User: A tryptophan sits on a helix of this Paenibacillus acyl carrier protein, with a lysine and two glutamates nearby. What does an antibody Fv need to fit around it?

Target: MSHNVEEQIGLIVKESLGLDAVPCASEKDAPLKQYGMDSVAMIRMAVAVEKCFRLKFKGRDLLEKNFATIAAIEKLVWIKLEDAAAVKSAAGGGFE

Starting Fv: VH: EVQLVQSGAEVKKPGESLKISCKGSGYTFTFYYIGWVRQMPGKGLEWMGIIDTNNGDTRYSPSFQGQVTISADKSISTAYLQWSSLKASDTAMYYCARYIYGGHTAGFWGQGTLVTVSS VL: DIVMTQSPDSLAVSLGERATINCKSSQSLYSSTYQTNMLAWYQQKPGQPPKLLIYWASRRASGVPDRFSGSGSGTDFTLTISSLQAEDVAVYYCQQTYEPPLTFGQGTKVEIK

Advisor: That tryptophan is W78, initially contacted by H:I100 and L:W56. H: and L: mark the heavy and light chains, unprefixed residues are the target's, and numbering is sequential along each chain. Every structure, gain, loss or neutral effect here is a computational estimate, not a measurement.

User: H:H104 and H:T105 have no stable target contacts. What do H:H104F and H:T105P do?

Advisor: They give a predicted gain, and this variant becomes the reference. The pose shifts: H:F104 lies against K75 and W78, while H:P105 meets W78 through packing and a backbone hydrogen bond. Covering the indole with nonpolar rings probably helps, though neither change is isolated.

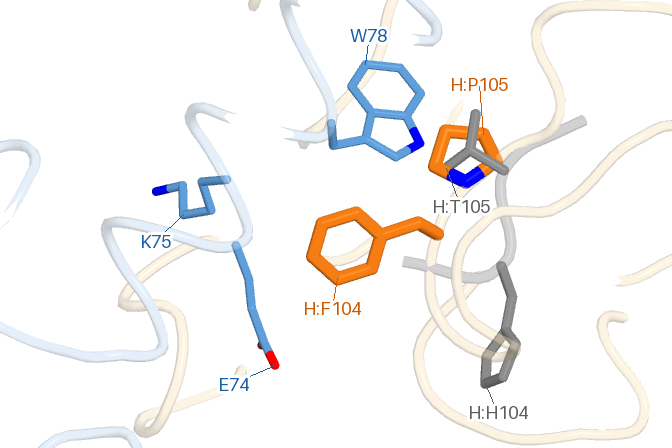
H:H104F and H:T105P near K75 and W78, overlaid on the new pose, with old side chains gray, new ones orange and target residues blue. Throughout, dashed lines are the polar contacts of just the one model drawn; the discussion ignores those that don't recur across predictions.

User: H:R98 salt-bridges E82, L:Y55 contacts W78, I79 and D83, and L:W56 covers K75, W78 and I79. What about H:R98Y, L:Y55H and L:W56D?

Advisor: The predicted loss is large. No reliable pose emerges, perhaps because a charge pair and aromatic cover go together.

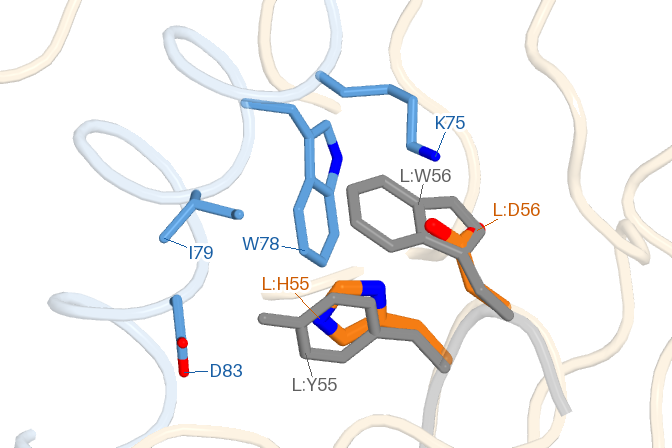
L:Y55H and L:W56D overlaid on the earlier pose, near W78 and I79.

User: H:Y101 touches V5, E6, E74 and W78. Suppose H:Y101W joins H:F104H and L:Y55H, which also replace W78 neighbours?

Advisor: That variant underperforms in silico. H:W101 keeps only E6, and both histidines keep only W78, suggesting thinner coverage of the helix.

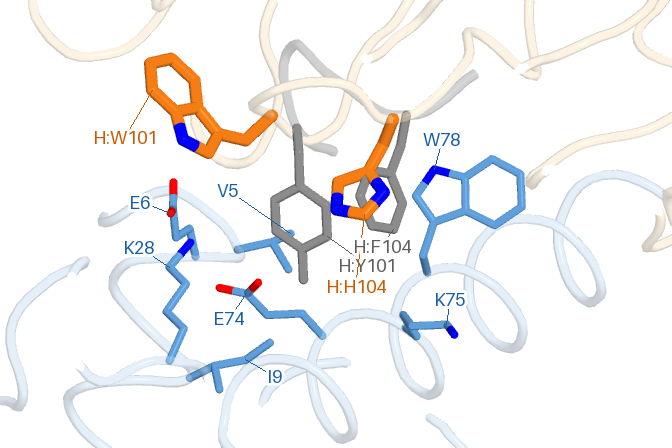
H:Y101W and H:F104H with E6, K75 and W78.

User: The H:G107 backbone hydrogen-bonds to E82, while L:S62 bonds to D83 and touches V87. How do H:G107F and L:S62K fare?

Advisor: They are expected to reduce affinity. H:F107 rests against E82, and L:K62 against D83 and A86, but the hydrogen bonds vanish. Small residues may approach these acids more easily.

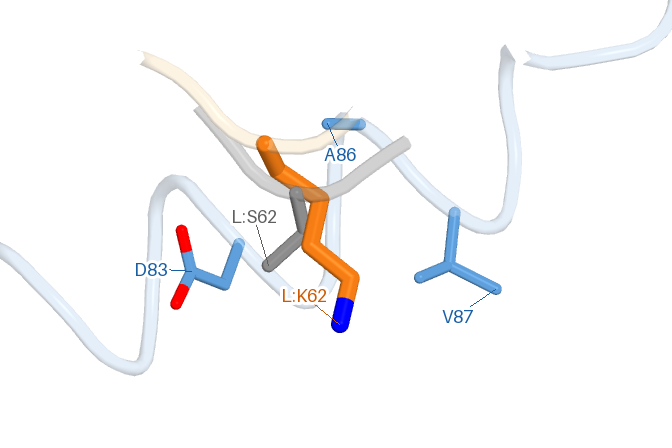
L:S62K beside D83, A86 and V87.

User: L:Y55 hydrogen-bonds to D83, and L:R59 grazes I79. What follows from L:Y55F and L:R59Q?

Advisor: The modelled interface deteriorates. L:F55 only brushes I79, and L:Q59 has no lasting contact. The tyrosine hydroxyl may help seat its ring against the helix.

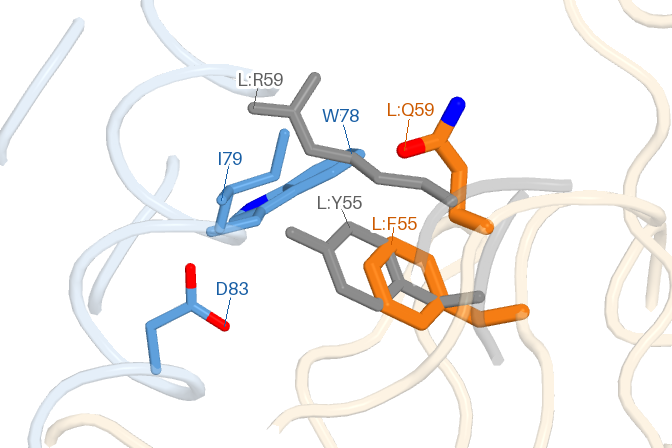
L:Y55F and L:R59Q with W78, I79 and D83.

User: H:T30 skims the target's H3 and N4, and H:N54 hydrogen-bonds to H3. What of H:T30L and H:N54S, plus L:R59Y near I79?

Advisor: Together they bring a predicted loss. H:L30 stays peripheral, H:S54 bonds to the H3 backbone, and L:Y59 finds no partner. These modest local differences don't clearly explain the result.

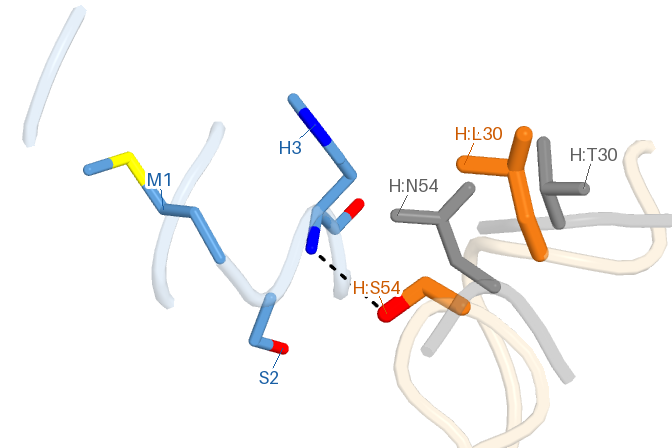
H:N54S and H:T30L near S2 and H3.

User: L:S32 brushes D29, while L:Y34 lies against A71, E74 and K75, hydrogen-bonding to the latter two. And with L:S32H and L:Y34I?

Advisor: Affinity is expected to fall sharply. The pose is uncertain, but isoleucine lacks the ring and hydroxyl that probably suit this partly polar patch.

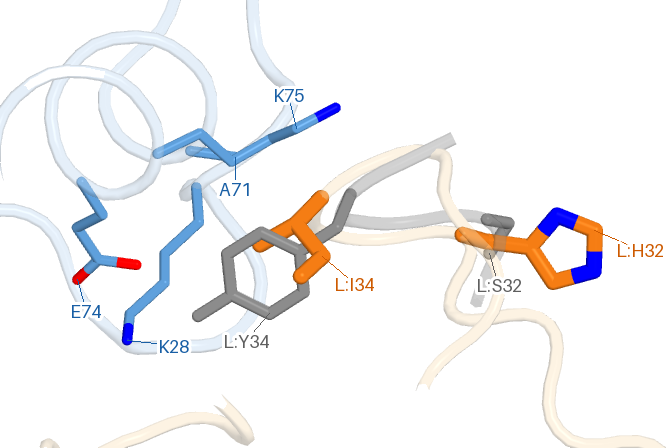
L:Y34I and L:S32H overlaid on the earlier pose, near E74 and K75.

User: H:P105 and L:Y55 both contact W78, and H:A106 grazes E82. How about H:P105Y, H:A106V and L:Y55N?

Advisor: This variant underperforms badly in silico. In a shifted pose, H:Y105 just reaches E82 and the other two disengage. Losing two W78 partners is a likely cause.

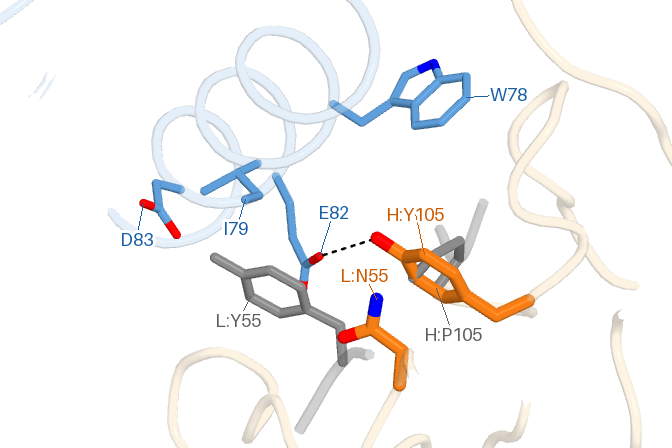
L:Y55N and H:P105Y around W78, E82 and D83.

User: H:F104 covers K75 and W78, and L:A61 lightly touches D83. What do H:F104R and L:A61T give?

Advisor: A predicted loss. The pose moves, H:R104 keeps only W78, and L:T61 has no stable contact. A positive charge may be unwelcome beside K75.

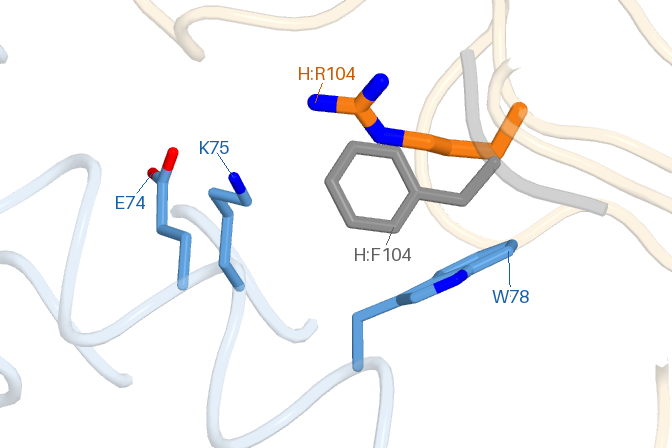
H:F104R with E74, K75 and W78.

User: H:R98 bonds to the L81 backbone as well as E82. What if H:R98E accompanies L:S32G, near D29?

Advisor: The pair is expected to reduce affinity greatly. There is no dependable pose, but replacing a salt bridge with two facing acids plausibly causes repulsion.

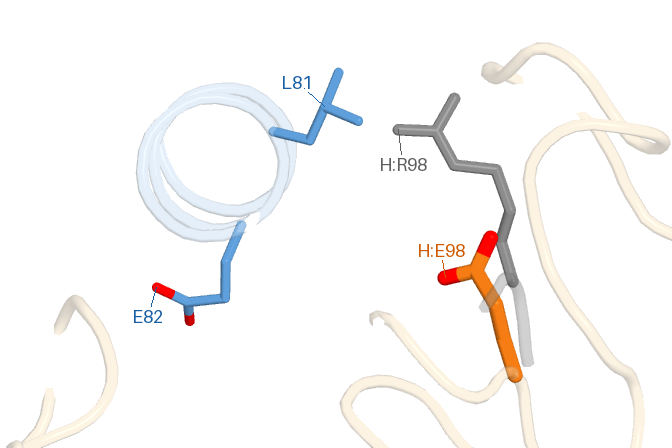
H:R98E beside L81 and E82.

User: H:N55 has no regular partner, H:F108 rests on A85, and L:A61 skims D83. How do H:N55F, H:F108L and L:A61H compare?

Advisor: The modelled interface deteriorates severely. H:F55 reaches E7 and L:H61 grazes E82 and A86, but H:L108 leaves A85. The added contacts apparently cannot offset the lost packing.

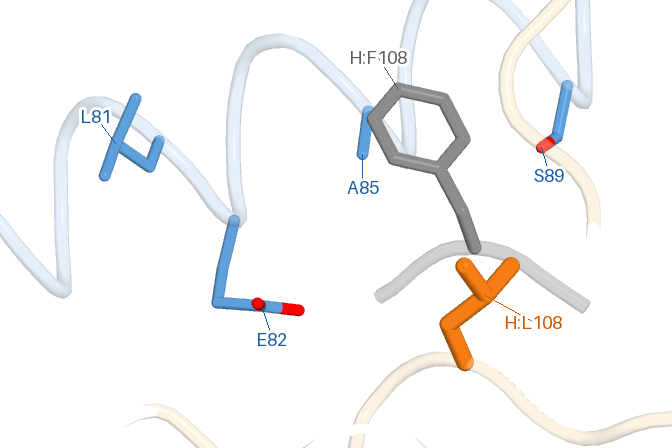
H:F108L near E82, A85 and S89.

User: H:D52 just reaches N4, and L:T33 brushes K28, D29 and A71. What about H:D52L with L:T33W?

Advisor: A large predicted loss follows, with no trustworthy pose. Tryptophan may crowd that edge, or leucine may suit polar N4 poorly; no contacts settle it.

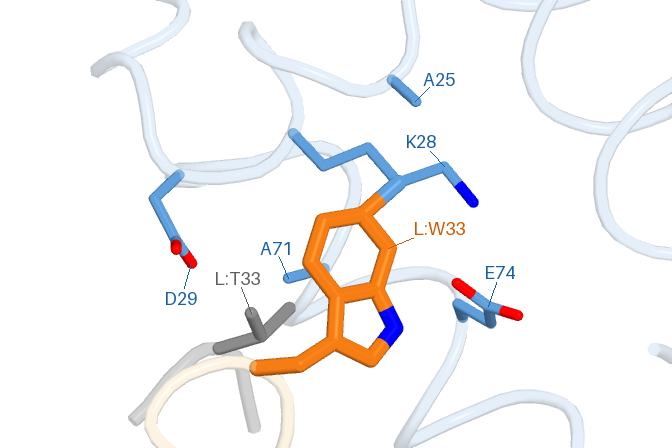
L:T33W among K28, D29 and A71.

User: H:F31 touches H3, V5 and F53, H:Y101 spans V5, E6, E74 and W78, and L:T36 grazes K75. What do H:F31I, H:Y101I and L:T36Y do?

Advisor: In silico, they underperform by a wide margin. H:I31 contacts N4 and F53 but loses a backbone hydrogen bond to V5, H:I101 skims W78, and L:Y36 leans on K75. The H:R98 salt bridge also disappears, so weakened anchoring at both V5 and E82 may be responsible.

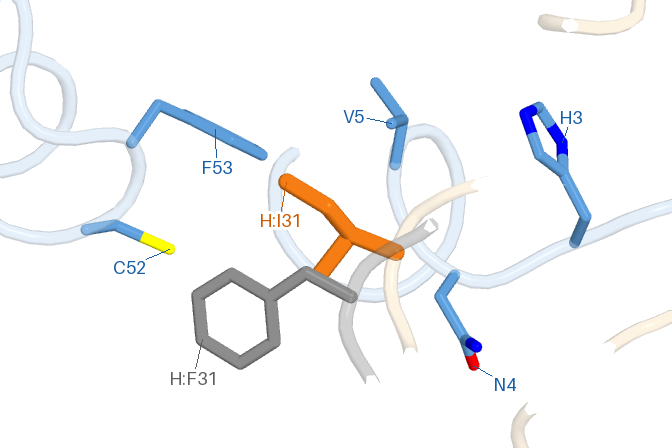
H:F31I with N4, V5 and F53.

User: H:D52, H:A106 and L:R59 make glancing contacts with N4, E82 and I79, respectively. And H:D52Y, H:A106G and L:R59T?

Advisor: Predicted affinity drops steeply. H:Y52 hydrogen-bonds to E7 and the N4 backbone, while the other two lose touch. The pose shifts and H:F31 loses its V5 bond, possibly the price of accommodating tyrosine.

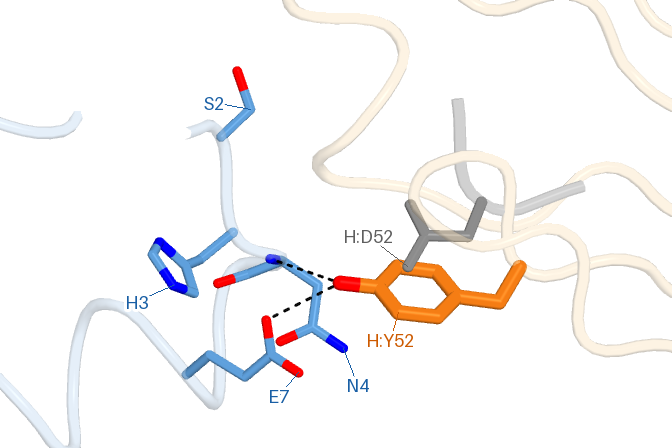
H:D52Y near N4 and E7.

User: H:F31 sits against V5 and F53, and H:F104 against K75 and W78. What does adding hydroxyls through H:F31Y and H:F104Y do?

Advisor: It is expected to reduce affinity. H:Y31 keeps V5 and F53 without the backbone bond, and H:Y104 disengages. These spots may have little room for a polar tip.

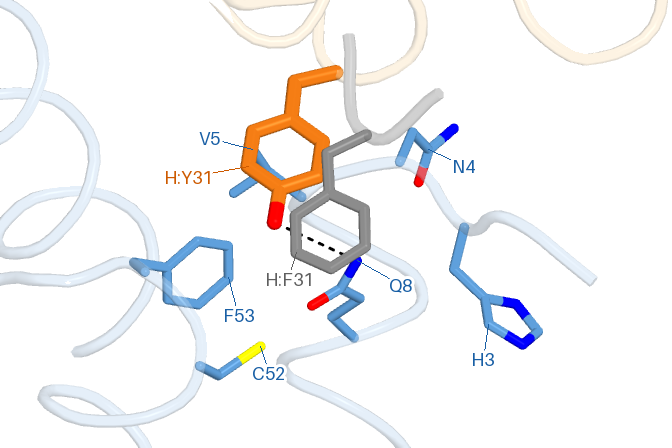
H:F31Y beside V5 and F53.

User: H:G107 bonds to E82, and L:Y55 lies along W78, I79 and D83. How do H:G107L and L:Y55W fare?

Advisor: They produce a large predicted loss. No pose is convincing; since both side chains grow, crowding is a reasonable guess.

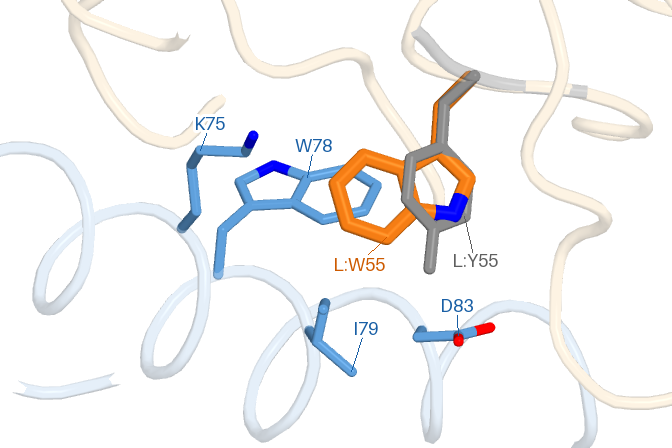
L:Y55W overlaid on the earlier pose, near W78, I79 and D83.

User: H:Y101 contacts V5, E6, E74 and W78, H:G102 has no steady partner, and L:T36 brushes K75. What about H:Y101Q, H:G102P and L:T36D?

Advisor: The modelled interface improves, making this variant the reference. L:D36 salt-bridges K75, H:Q101 only grazes E6, K28 and E74, and H:P102 makes no stable contact. The charge pair may help, and proline may stiffen the loop, but their contributions cannot be separated.

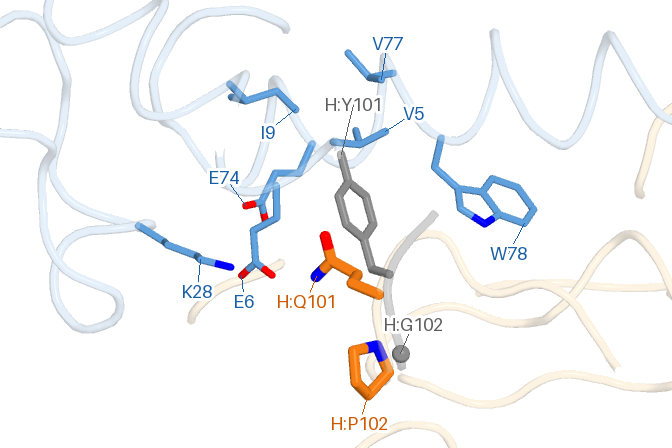
H:Y101Q and H:G102P with E6, K28 and E74.

User: H:R98 and H:G107 engage E82, and H:P105 holds W78. What happens with H:R98I, H:P105M and H:G107R?

Advisor: The variant falls far below the reference in silico. The pose shifts and H:R107 salt-bridges E82, but H:I98 and H:M105 lose contact. A relocated bridge seems unable to replace the original arrangement.

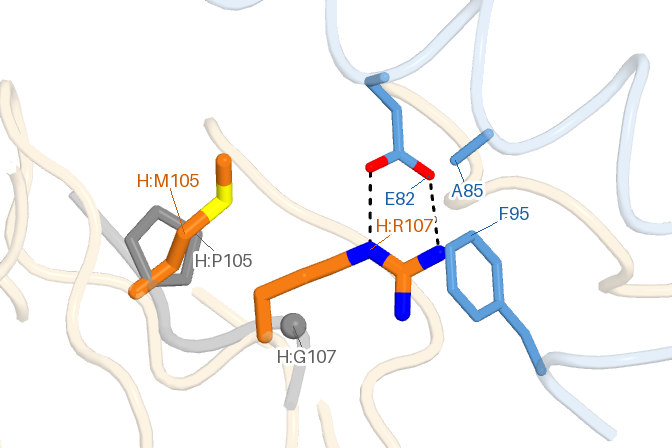
H:G107R and H:P105M near E82 and A85, with the old binder overlaid on the new pose.

User: Which design is best overall?

Advisor: The one carrying H:Y101Q, H:G102P, H:H104F, H:T105P and L:T36D, which together are expected to enhance affinity greatly over the start.

Final Fv: VH: EVQLVQSGAEVKKPGESLKISCKGSGYTFTFYYIGWVRQMPGKGLEWMGIIDTNNGDTRYSPSFQGQVTISADKSISTAYLQWSSLKASDTAMYYCARYIQPGFPAGFWGQGTLVTVSS VL: DIVMTQSPDSLAVSLGERATINCKSSQSLYSSTYQDNMLAWYQQKPGQPPKLLIYWASRRASGVPDRFSGSGSGTDFTLTISSLQAEDVAVYYCQQTYEPPLTFGQGTKVEIK

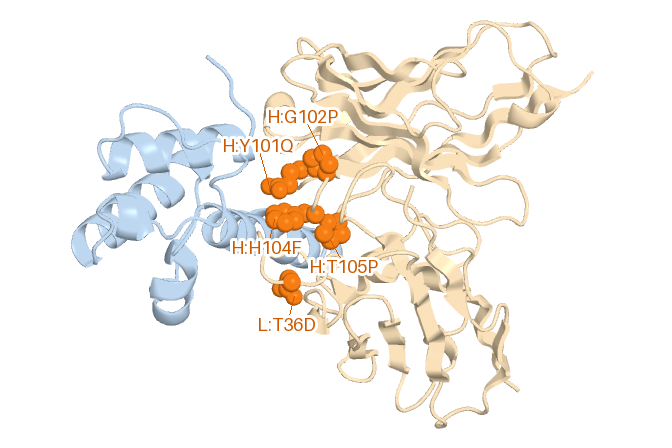
The final complex, with the target pale blue, the binder pale orange and changed side chains as orange spheres.

User: So what does this target want from a binder?

Advisor: The predictions favor nonpolar and aromatic cover around W78, from H:I100, H:F104, H:P105, L:L52, L:Y55 and L:W56. Complementary charges flank it: arginine at H:98 for E82, and aspartate at L:36 for K75. Farther out, they favor phenylalanine at H:31 for V5 and F53 and at H:108 for A85, tyrosine at L:34 for E74, and the small H:G107 and L:S62 for hydrogen bonds to E82 and D83.

They disfavor an acid facing E82, polar replacements for H:F104, substitutes for L:Y55, and bulk at H:107. Since changes come in groups, each preference is an inference, but new contacts repeatedly fail to compensate when established ones loosen.